The target, an mRNA interferase, has the sequence: MNVKRGDVFFADLSPVVGSEQGGTRPVLIIQNDIGNRFSPTVIIAAITAQIQKAKLPTHVEINAEKYGFERDSVILLEQVRTIDKSRLTDRITQLDHAVMEKVDGALMISLGLVKF

The starting design, a 93-residue minibinder, is: SLEDEKVREKAKKLLQKQLKVLEKLEDEENKENVRKQIEKFIRQIEEGVALKKLAAQIEAIKNIFDYIGLLSPESEKAFDEVFDKTMERIAAQ

Predicted structure:
């Protein structure tokens, strides 16, 4: 399976506990491409269409028109997981470089590399 | 490059202005944490931070200011202008 950082796939994230994002849903690949090439696992962030939830500084919005999503969506950089590549199904799209720099900003906050 | 330096200078001026906006925050612990982070980024800009890292830093501070209620429409526009200019320079390389 050819996986690149910035790709959006459908993935099956079940089972989960508590406030974790589960079910079959789009996920963003945030793992570096060396890991994407050679590891059986990938690091992902969950994507949700429920954009009316309380906004966090770890959220990045995705415009549906630009990327061919049915609805505007949010990448949840606080919902980071390592999953086996076998959980990935269909590739949906790839986010452009500008969006991925916004993702990097939100990741810095999520991972405590930027404090507030 | 001179163009990269211009972008770093514009980003530095943006962050210096946001330090003044930050003084409006009543939560002293959050204010101090954000101040330290902005001051760290300003030092990295003065040291020639890579433009890809700069772009992520600008977005991180914008997100923080939005979350703590300090992101005015004027500030949002200023953050977006610096981000867009930084991305233009990255694409030119």
């Amino acid at each position: 399976m050819n996986v690149k950082r910035g790709d959006v796939f459908f993935a099956d994230l079940s089972p989960v506990v508590g406030s974790e994002q589960g079910g079959t849903r789009p996920v963003l690949i945030i793992q570096n491409d060396i890991g994407n090439r050679f590891s059986p696992t990938v690091i992902i962030a969950a994507i949700t269409a429920q954009i009316q939830k309380a906004k966090l500084p770890t959220h990045v919005e995705i415009n549906a028109e630009k990327y061919g999503f049915e609805r505007d969506s949010v990448i949840l950089l606080e919902q980071v997981r390592t999953i086996d590549k076998s959980r990935l199904t269909d590739r949906i799209t790839q986010l452009d470089h500008a969006v991925m720099e916004k993702v990097d900003g939100a990741l810095m906050i999520s991972l405590g590399l930027v404090k507030f | 490059s001179l163009e990269d330096e211009k972008v770093r200078e514009k980003a530095k001026k943006l962050l210096q202005k946001q330090l003044k906006v930050l003084e409006k925050l009543e939560d002293e612990e959050n204010k101090e944490n954000v101040r330290k982070q902005i001051e760290k980024f300003i030092r990295q800009i003065e040291e020639g931070v890579a433009l890809k890292k700069l772009a992520a830093q600008i977005e991180a501070i914008k997100n923080i200011f939005d979350y703590i209620g300090l992101l005015s429409p004027e500030s949002e526009k200023a953050f977006d202008e610096v981000f867009d200019k930084t991305m233009e320079r990255i694409a030119a390389q």

The site comprises a target helix, running from polar His97, Glu101 and Lys102 to hydrophobic Met108 and Ile109, the target's Lys55–Pro57 loop, and its tail, Val114–Phe116. Binder helix 3 crosses the site, while helix 2 meets the tail and helix 4 the polar end. All structures and changes in binding described here are computational predictions rather than experimental observations. Each variant carries substitutions in the binder and is compared with its parent, the best design so far.

## Variant 1

Asn63→Tyr, Tyr67→Leu and Ile90→Ser are combined. Asn63 hydrogen-bonds to the backbone of target Pro57, Tyr67 rests against target Leu56, Pro57 and Phe116, and Ile90 has no steady contact. Predicted binding is greatly reduced, and the binder cannot be placed reliably. Disrupted loop contacts are a plausible cause.

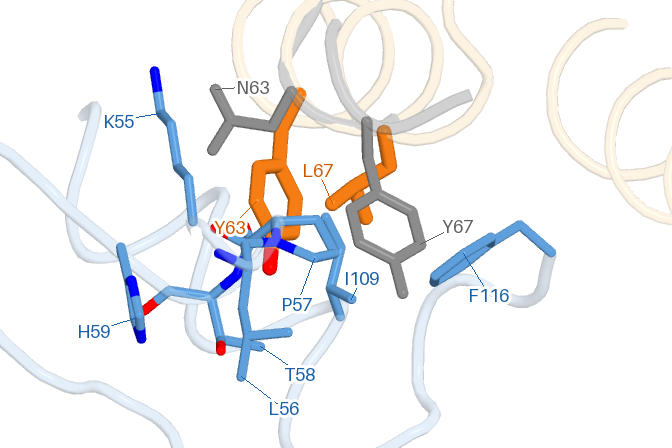
Asn63→Tyr and Tyr67→Leu overlaid on the parent's pose, with old side chains gray, new ones orange, and target residues, including Pro57 and Phe116, blue. Dashes in these pictures mark polar contacts in a single prediction; the text goes by what most predictions agree on, which may be fewer bonds.

## Variant 2

Asn63→Tyr now accompanies Val34→Ile and Asp66→Glu. Val34 touches target Phe116, and Asp66 forms a salt bridge with target Lys55. Again predicted binding is sharply reduced, with no dependable arrangement. The shared tyrosine is suspect but is not isolated.

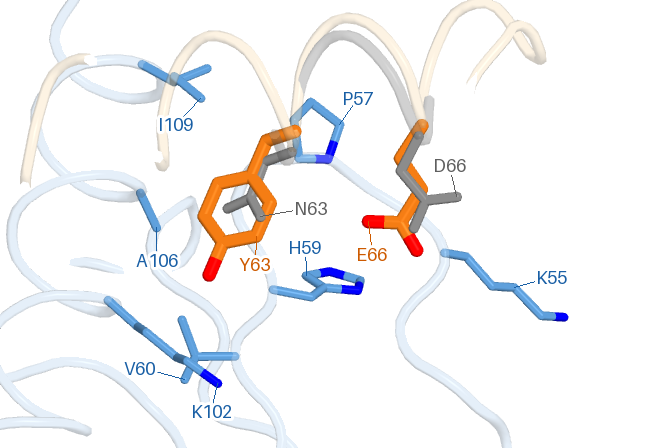
Asn63→Tyr and Asp66→Glu near target Lys55, Pro57 and His59.

## Variant 3

Asn63→Ser alone shortens the side chain bonded to target Pro57. Predicted binding is reduced and the placement uncertain. Serine may be too short to reach that backbone.

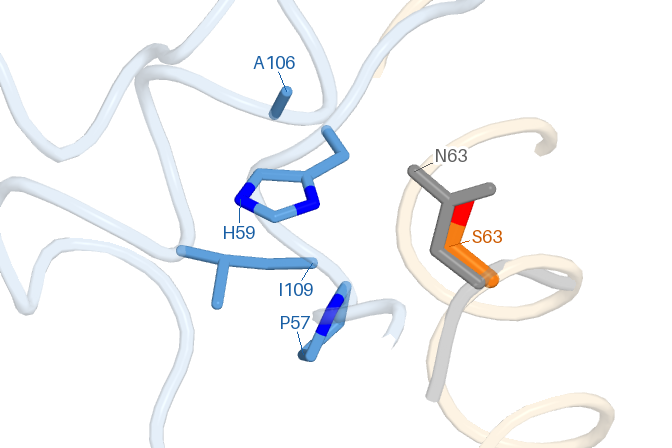
Asn63→Ser beside target Pro57, His59 and Ile109.

## Variant 4

Glu59→Ser replaces an acidic residue lying against target Lys102. Predicted binding is greatly improved, and this variant becomes the parent. Serine touches the same lysine, so the contacts do not explain the gain. A smaller, neutral residue may ease crowding or repulsion from the target helix's acidic residues.

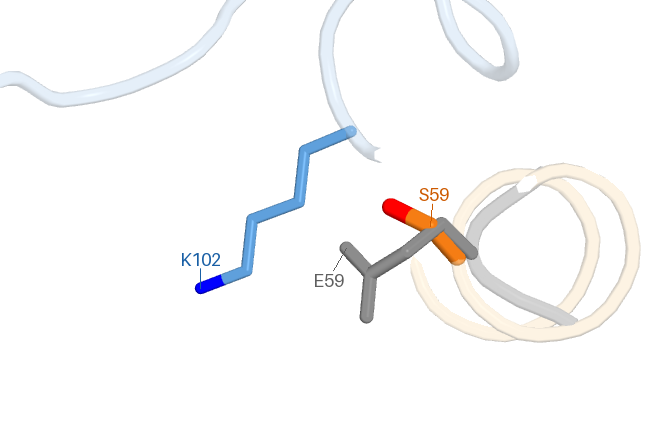
Glu59→Ser beside target Lys102.

## Variant 5

Ala60→Arg, Ile64→Leu and Phe83→Tyr come together. Ala60 faces target Gly105 and Ile109, Ile64 meets target Ile109 and Phe116, and Phe83 covers target Ala98, Glu101 and Lys102. The result is much reduced predicted binding, without a reliable complex. Glycine lets helices approach closely, so arginine may not fit opposite it, though the other substitutions could contribute.

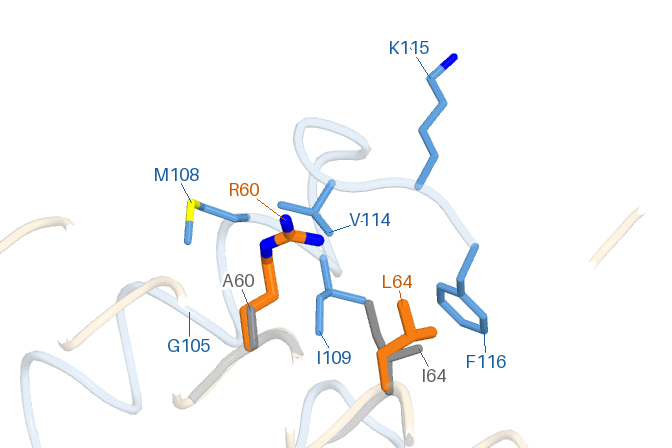
Ile64→Leu and Ala60→Arg overlaid on the parent's pose near target Gly105, Ile109 and Phe116.

## Variant 6

The substitutions are Gln37→Thr, Lys52→Arg and Met87→Gln. Gln37 touches target Val114 and hydrogen-bonds to the target's Lys115 backbone, Lys52 pairs with target Glu101, and Met87 lies over target His97, Ala98 and Glu101. Predicted binding is improved, and all three are carried forward.

Thr37 preserves the tail contacts, Arg52 keeps the salt bridge while reaching target His97, and Gln87 hydrogen-bonds to target His97 and Glu101. A better match to this polar surface probably helps, but no single substitution can be credited.

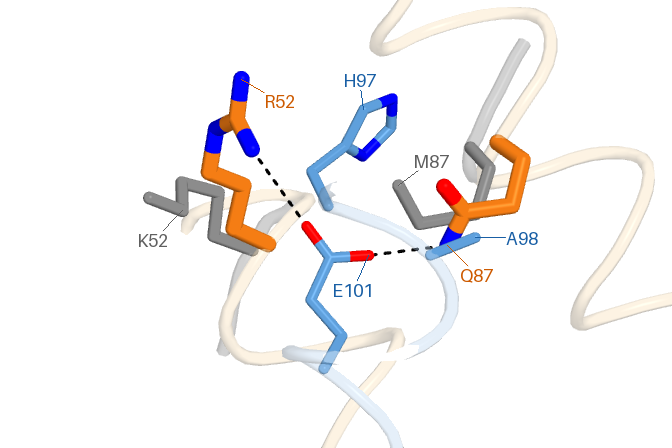
Met87→Gln and Lys52→Arg around target His97, Ala98 and Glu101.

## Variant 7

Asn30→Ser, Asp66→Glu and Phe83→Val alter, respectively, a marginal contact with target Phe116, the bridge to target Lys55, and the ring over target Ala98 and Lys102. Predicted binding is strongly reduced, leaving the binder's position unresolved. Loss of the ring's broad surface may be responsible.

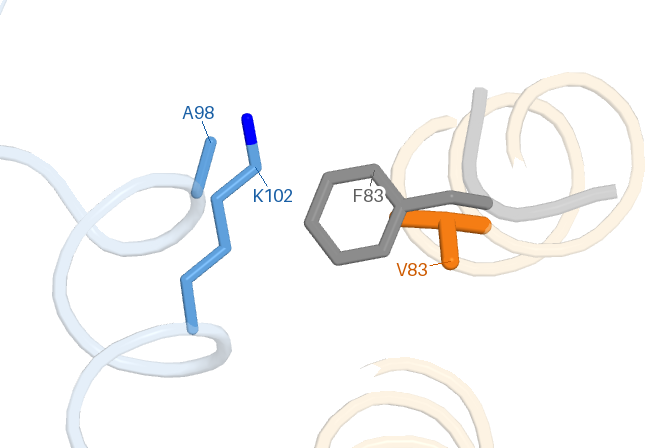
Phe83→Val opposite target Ala98 and Lys102.

## Variant 8

Tyr67→Val changes the residue spanning the target's loop and tail, while Phe83→Tyr and Gln87→His change residues over target Ala98. Together they leave predicted binding greatly reduced. Val67 keeps target Pro57 but loses target Leu56 and Phe116, and His87 lacks the hydrogen bond to target His97. Tyr83 gains hydrogen bonds to the target's Glu101 and Ala98 backbone, which apparently cannot compensate.

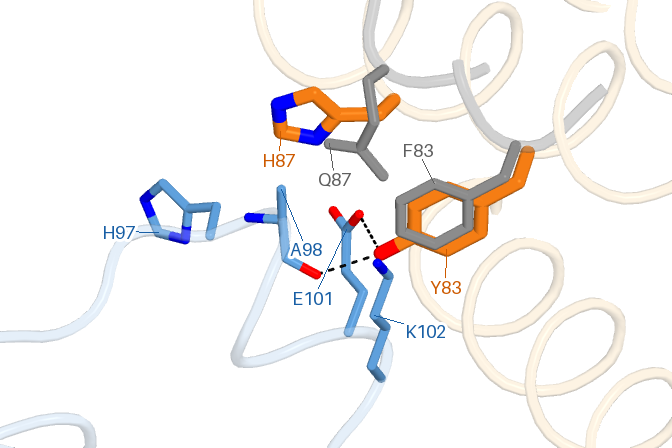
Gln87→His and Phe83→Tyr beside target His97, Ala98, Glu101 and Lys102.

## Variant 9

Leu2→Glu affects a helix 1 residue with no stable target contact. Predicted binding is essentially unchanged, and the parent is retained. Glutamate also stays off the interface, which probably explains this.

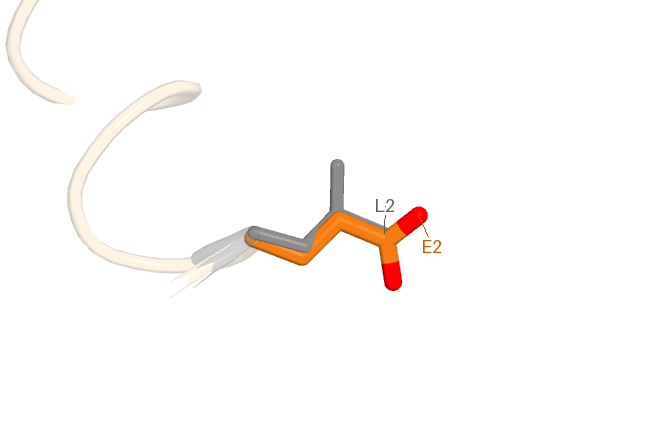
Leu2→Glu, with no target residue close enough to show.

## Variant 10

Asn33→Tyr replaces an amide that touches target Lys115 and Phe116 and hydrogen-bonds to the latter's backbone. Predicted binding is sharply reduced. Tyrosine still touches both residues but loses the bond, suggesting that packing alone is insufficient here.

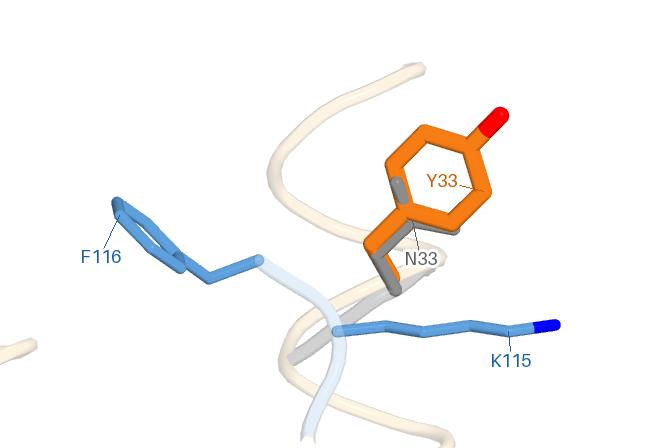
Asn33→Tyr against target Lys115 and Phe116.

## Variant 11

Asn30→Ile, Phe41→Leu and Asn63→Asp alter residues that, respectively, graze target Phe116, cover target Val114 and bond to target Pro57. The combination gives greatly reduced predicted binding. Ile30 settles against target Phe116, but Leu41 loses contact, and the backbone hydrogen bonds from binder positions 33 and 63 disappear. Aspartate has asparagine's shape without its hydrogen-bond donor, which may account for part of the loss.

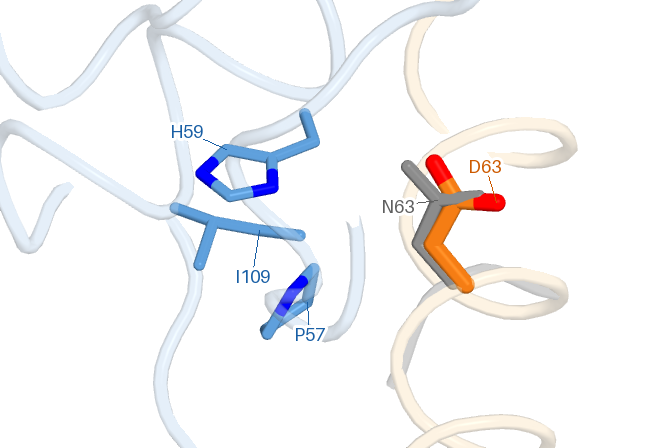
Asn63→Asp near target Pro57, His59 and Ile109.

## Variant 12

Ile64→Met exchanges the branched side chain against target Ile109 and Phe116 for a longer, flexible one. With predicted binding improved, this becomes the parent. Met64 additionally reaches target Val114, while binder Lys36, Phe41 and Ile68 gain contacts with target Lys115, Met108 and Phe116, respectively. Methionine probably fills this hydrophobic patch more completely.

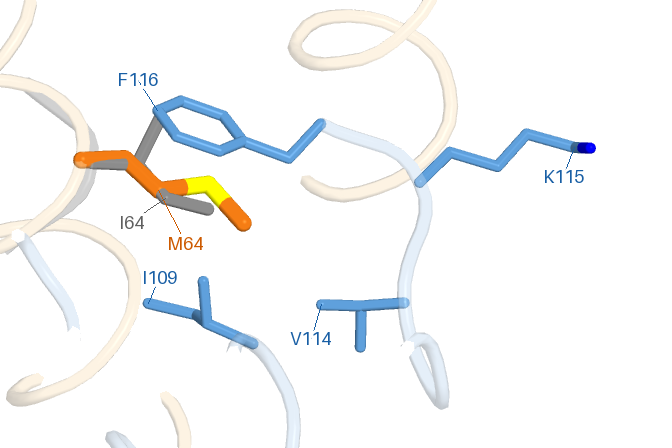
Ile64→Met among target Ile109, Val114 and Phe116.

## Variant 13

Arg52→Met, Asn63→Trp and Phe83→Tyr replace the partners of target Glu101, Pro57 and Ala98, respectively. Predicted binding is severely reduced, and no trustworthy complex emerges. Methionine cannot form the salt bridge and tryptophan may crowd the loop, but these effects are not separated.

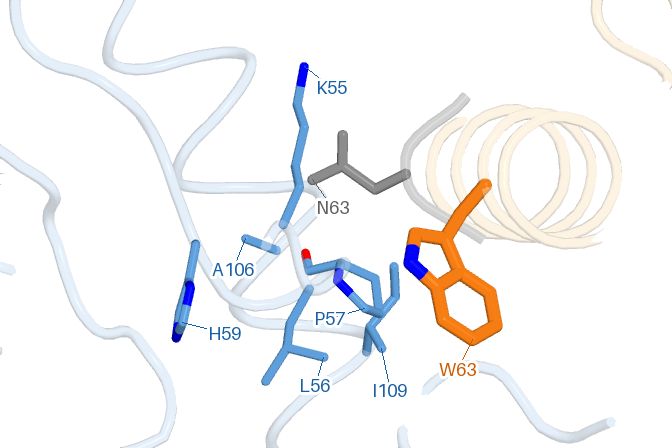
Asn63→Trp near target Leu56, Pro57 and His59.

## Variant 14

Phe83→Val is made alone, removing the ring over target Ala98 and Lys102. Predicted binding is greatly reduced. Valine makes no steady contact, and Gln87 loses its hydrogen bond to target His97. The ring seems both to cover the target helix and to support neighboring interactions.

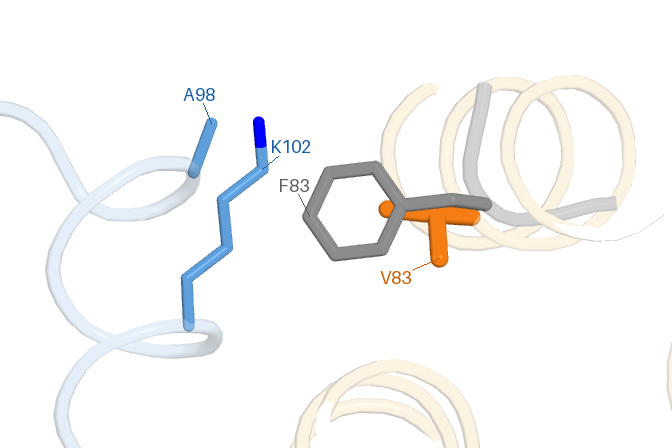
Phe83→Val beside target Ala98 and Lys102.

## Variant 15

Val34→Ala and Ile68→Val shrink residues touching target Phe116, while Asp66→Glu lengthens one that lacks steady contact in this parent. Here predicted binding is reduced. Glu66 bridges to target Lys55 and both smaller residues still touch target Phe116, but Asn33 loses its backbone hydrogen bond. Repacking around the tail may outweigh the added salt bridge.

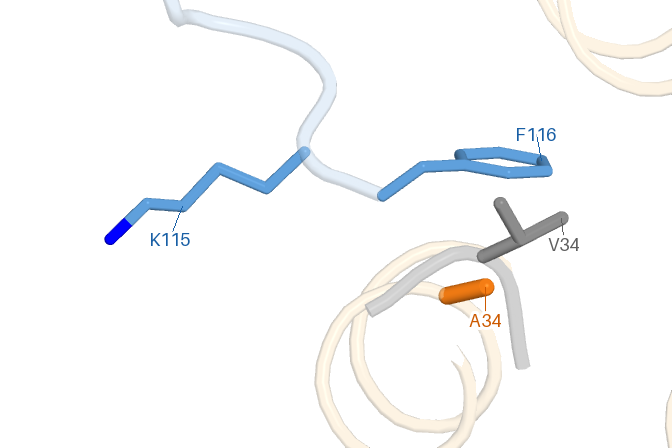
Val34→Ala near target Lys115 and Phe116.

## Variant 16

Asn63→Trp by itself replaces the amide bonded to target Pro57. Predicted binding is strongly reduced, with no reliable placement. As serine also fares poorly, this position appears to need a hydrogen-bond donor of particular size and reach.

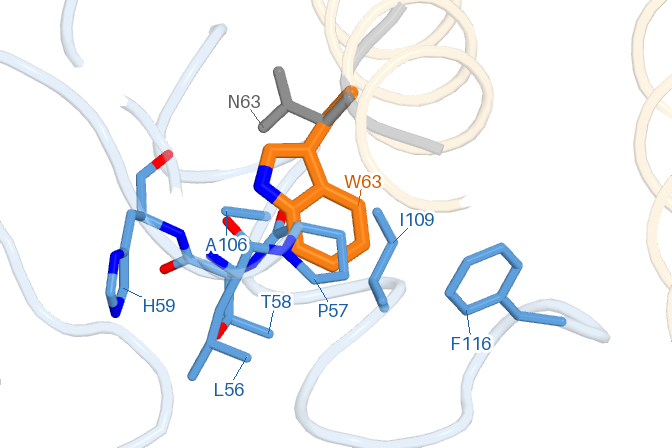
Asn63→Trp overlaid on the parent's pose near target Pro57, His59 and Ile109.

## Variant 17

Lys36→Met removes the charge from a residue touching target Lys115. Predicted binding is about the same, so the parent stands. Methionine keeps the contact, suggesting that charge matters little here.

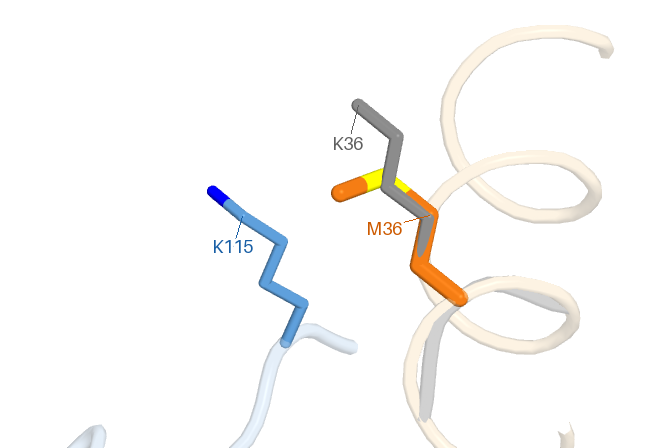
Lys36→Met beside target Lys115.

## What the predictions favor

The best design carries Gln37→Thr, Lys52→Arg, Glu59→Ser, Ile64→Met and Met87→Gln, and its predicted binding is greatly improved over the start. Its sequence is: SLEDEKVREKAKKLLQKQLKVLEKLEDEENKENVRKTIEKFIRQIEEGVALRKLAAQISAIKNMFDYIGLLSPESEKAFDEVFDKTQERIAAQ

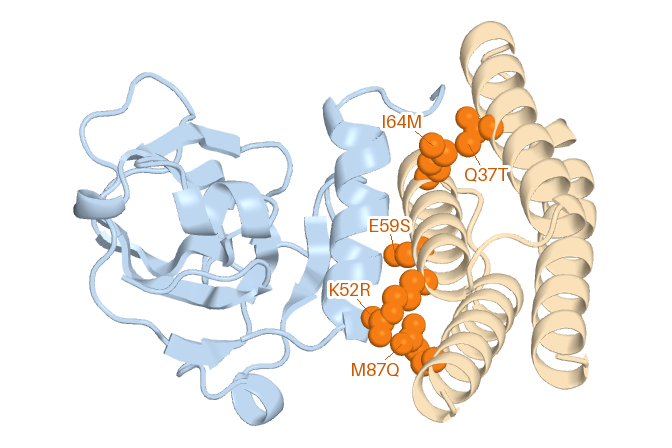
The final complex, with the target pale blue, the binder pale orange and side chains that differ from the start as orange spheres.

The predictions favor compact polar residues that hydrogen-bond to the target's loop and tail backbone, especially binder Asn63 and Asn33. Around target Ile109, Val114 and Phe116, they favor a flexible hydrophobic residue at binder position 64, probably supported by binder Phe41 and Tyr67, which are changed only in combinations. Along the target helix, the preferred binder has a small, neutral Ser59 and an aromatic Phe83. Small Ala60 and polar Arg52 and Gln87 also appear suitable, although their contributions are not isolated.

The changes to avoid are replacing either key asparagine, particularly with a large ring, restoring glutamate at binder position 59, and shrinking the binder's aromatic contacts. Added hydrogen bonds or salt bridges do not rescue predicted binding in the variants that also trim hydrophobic side chains.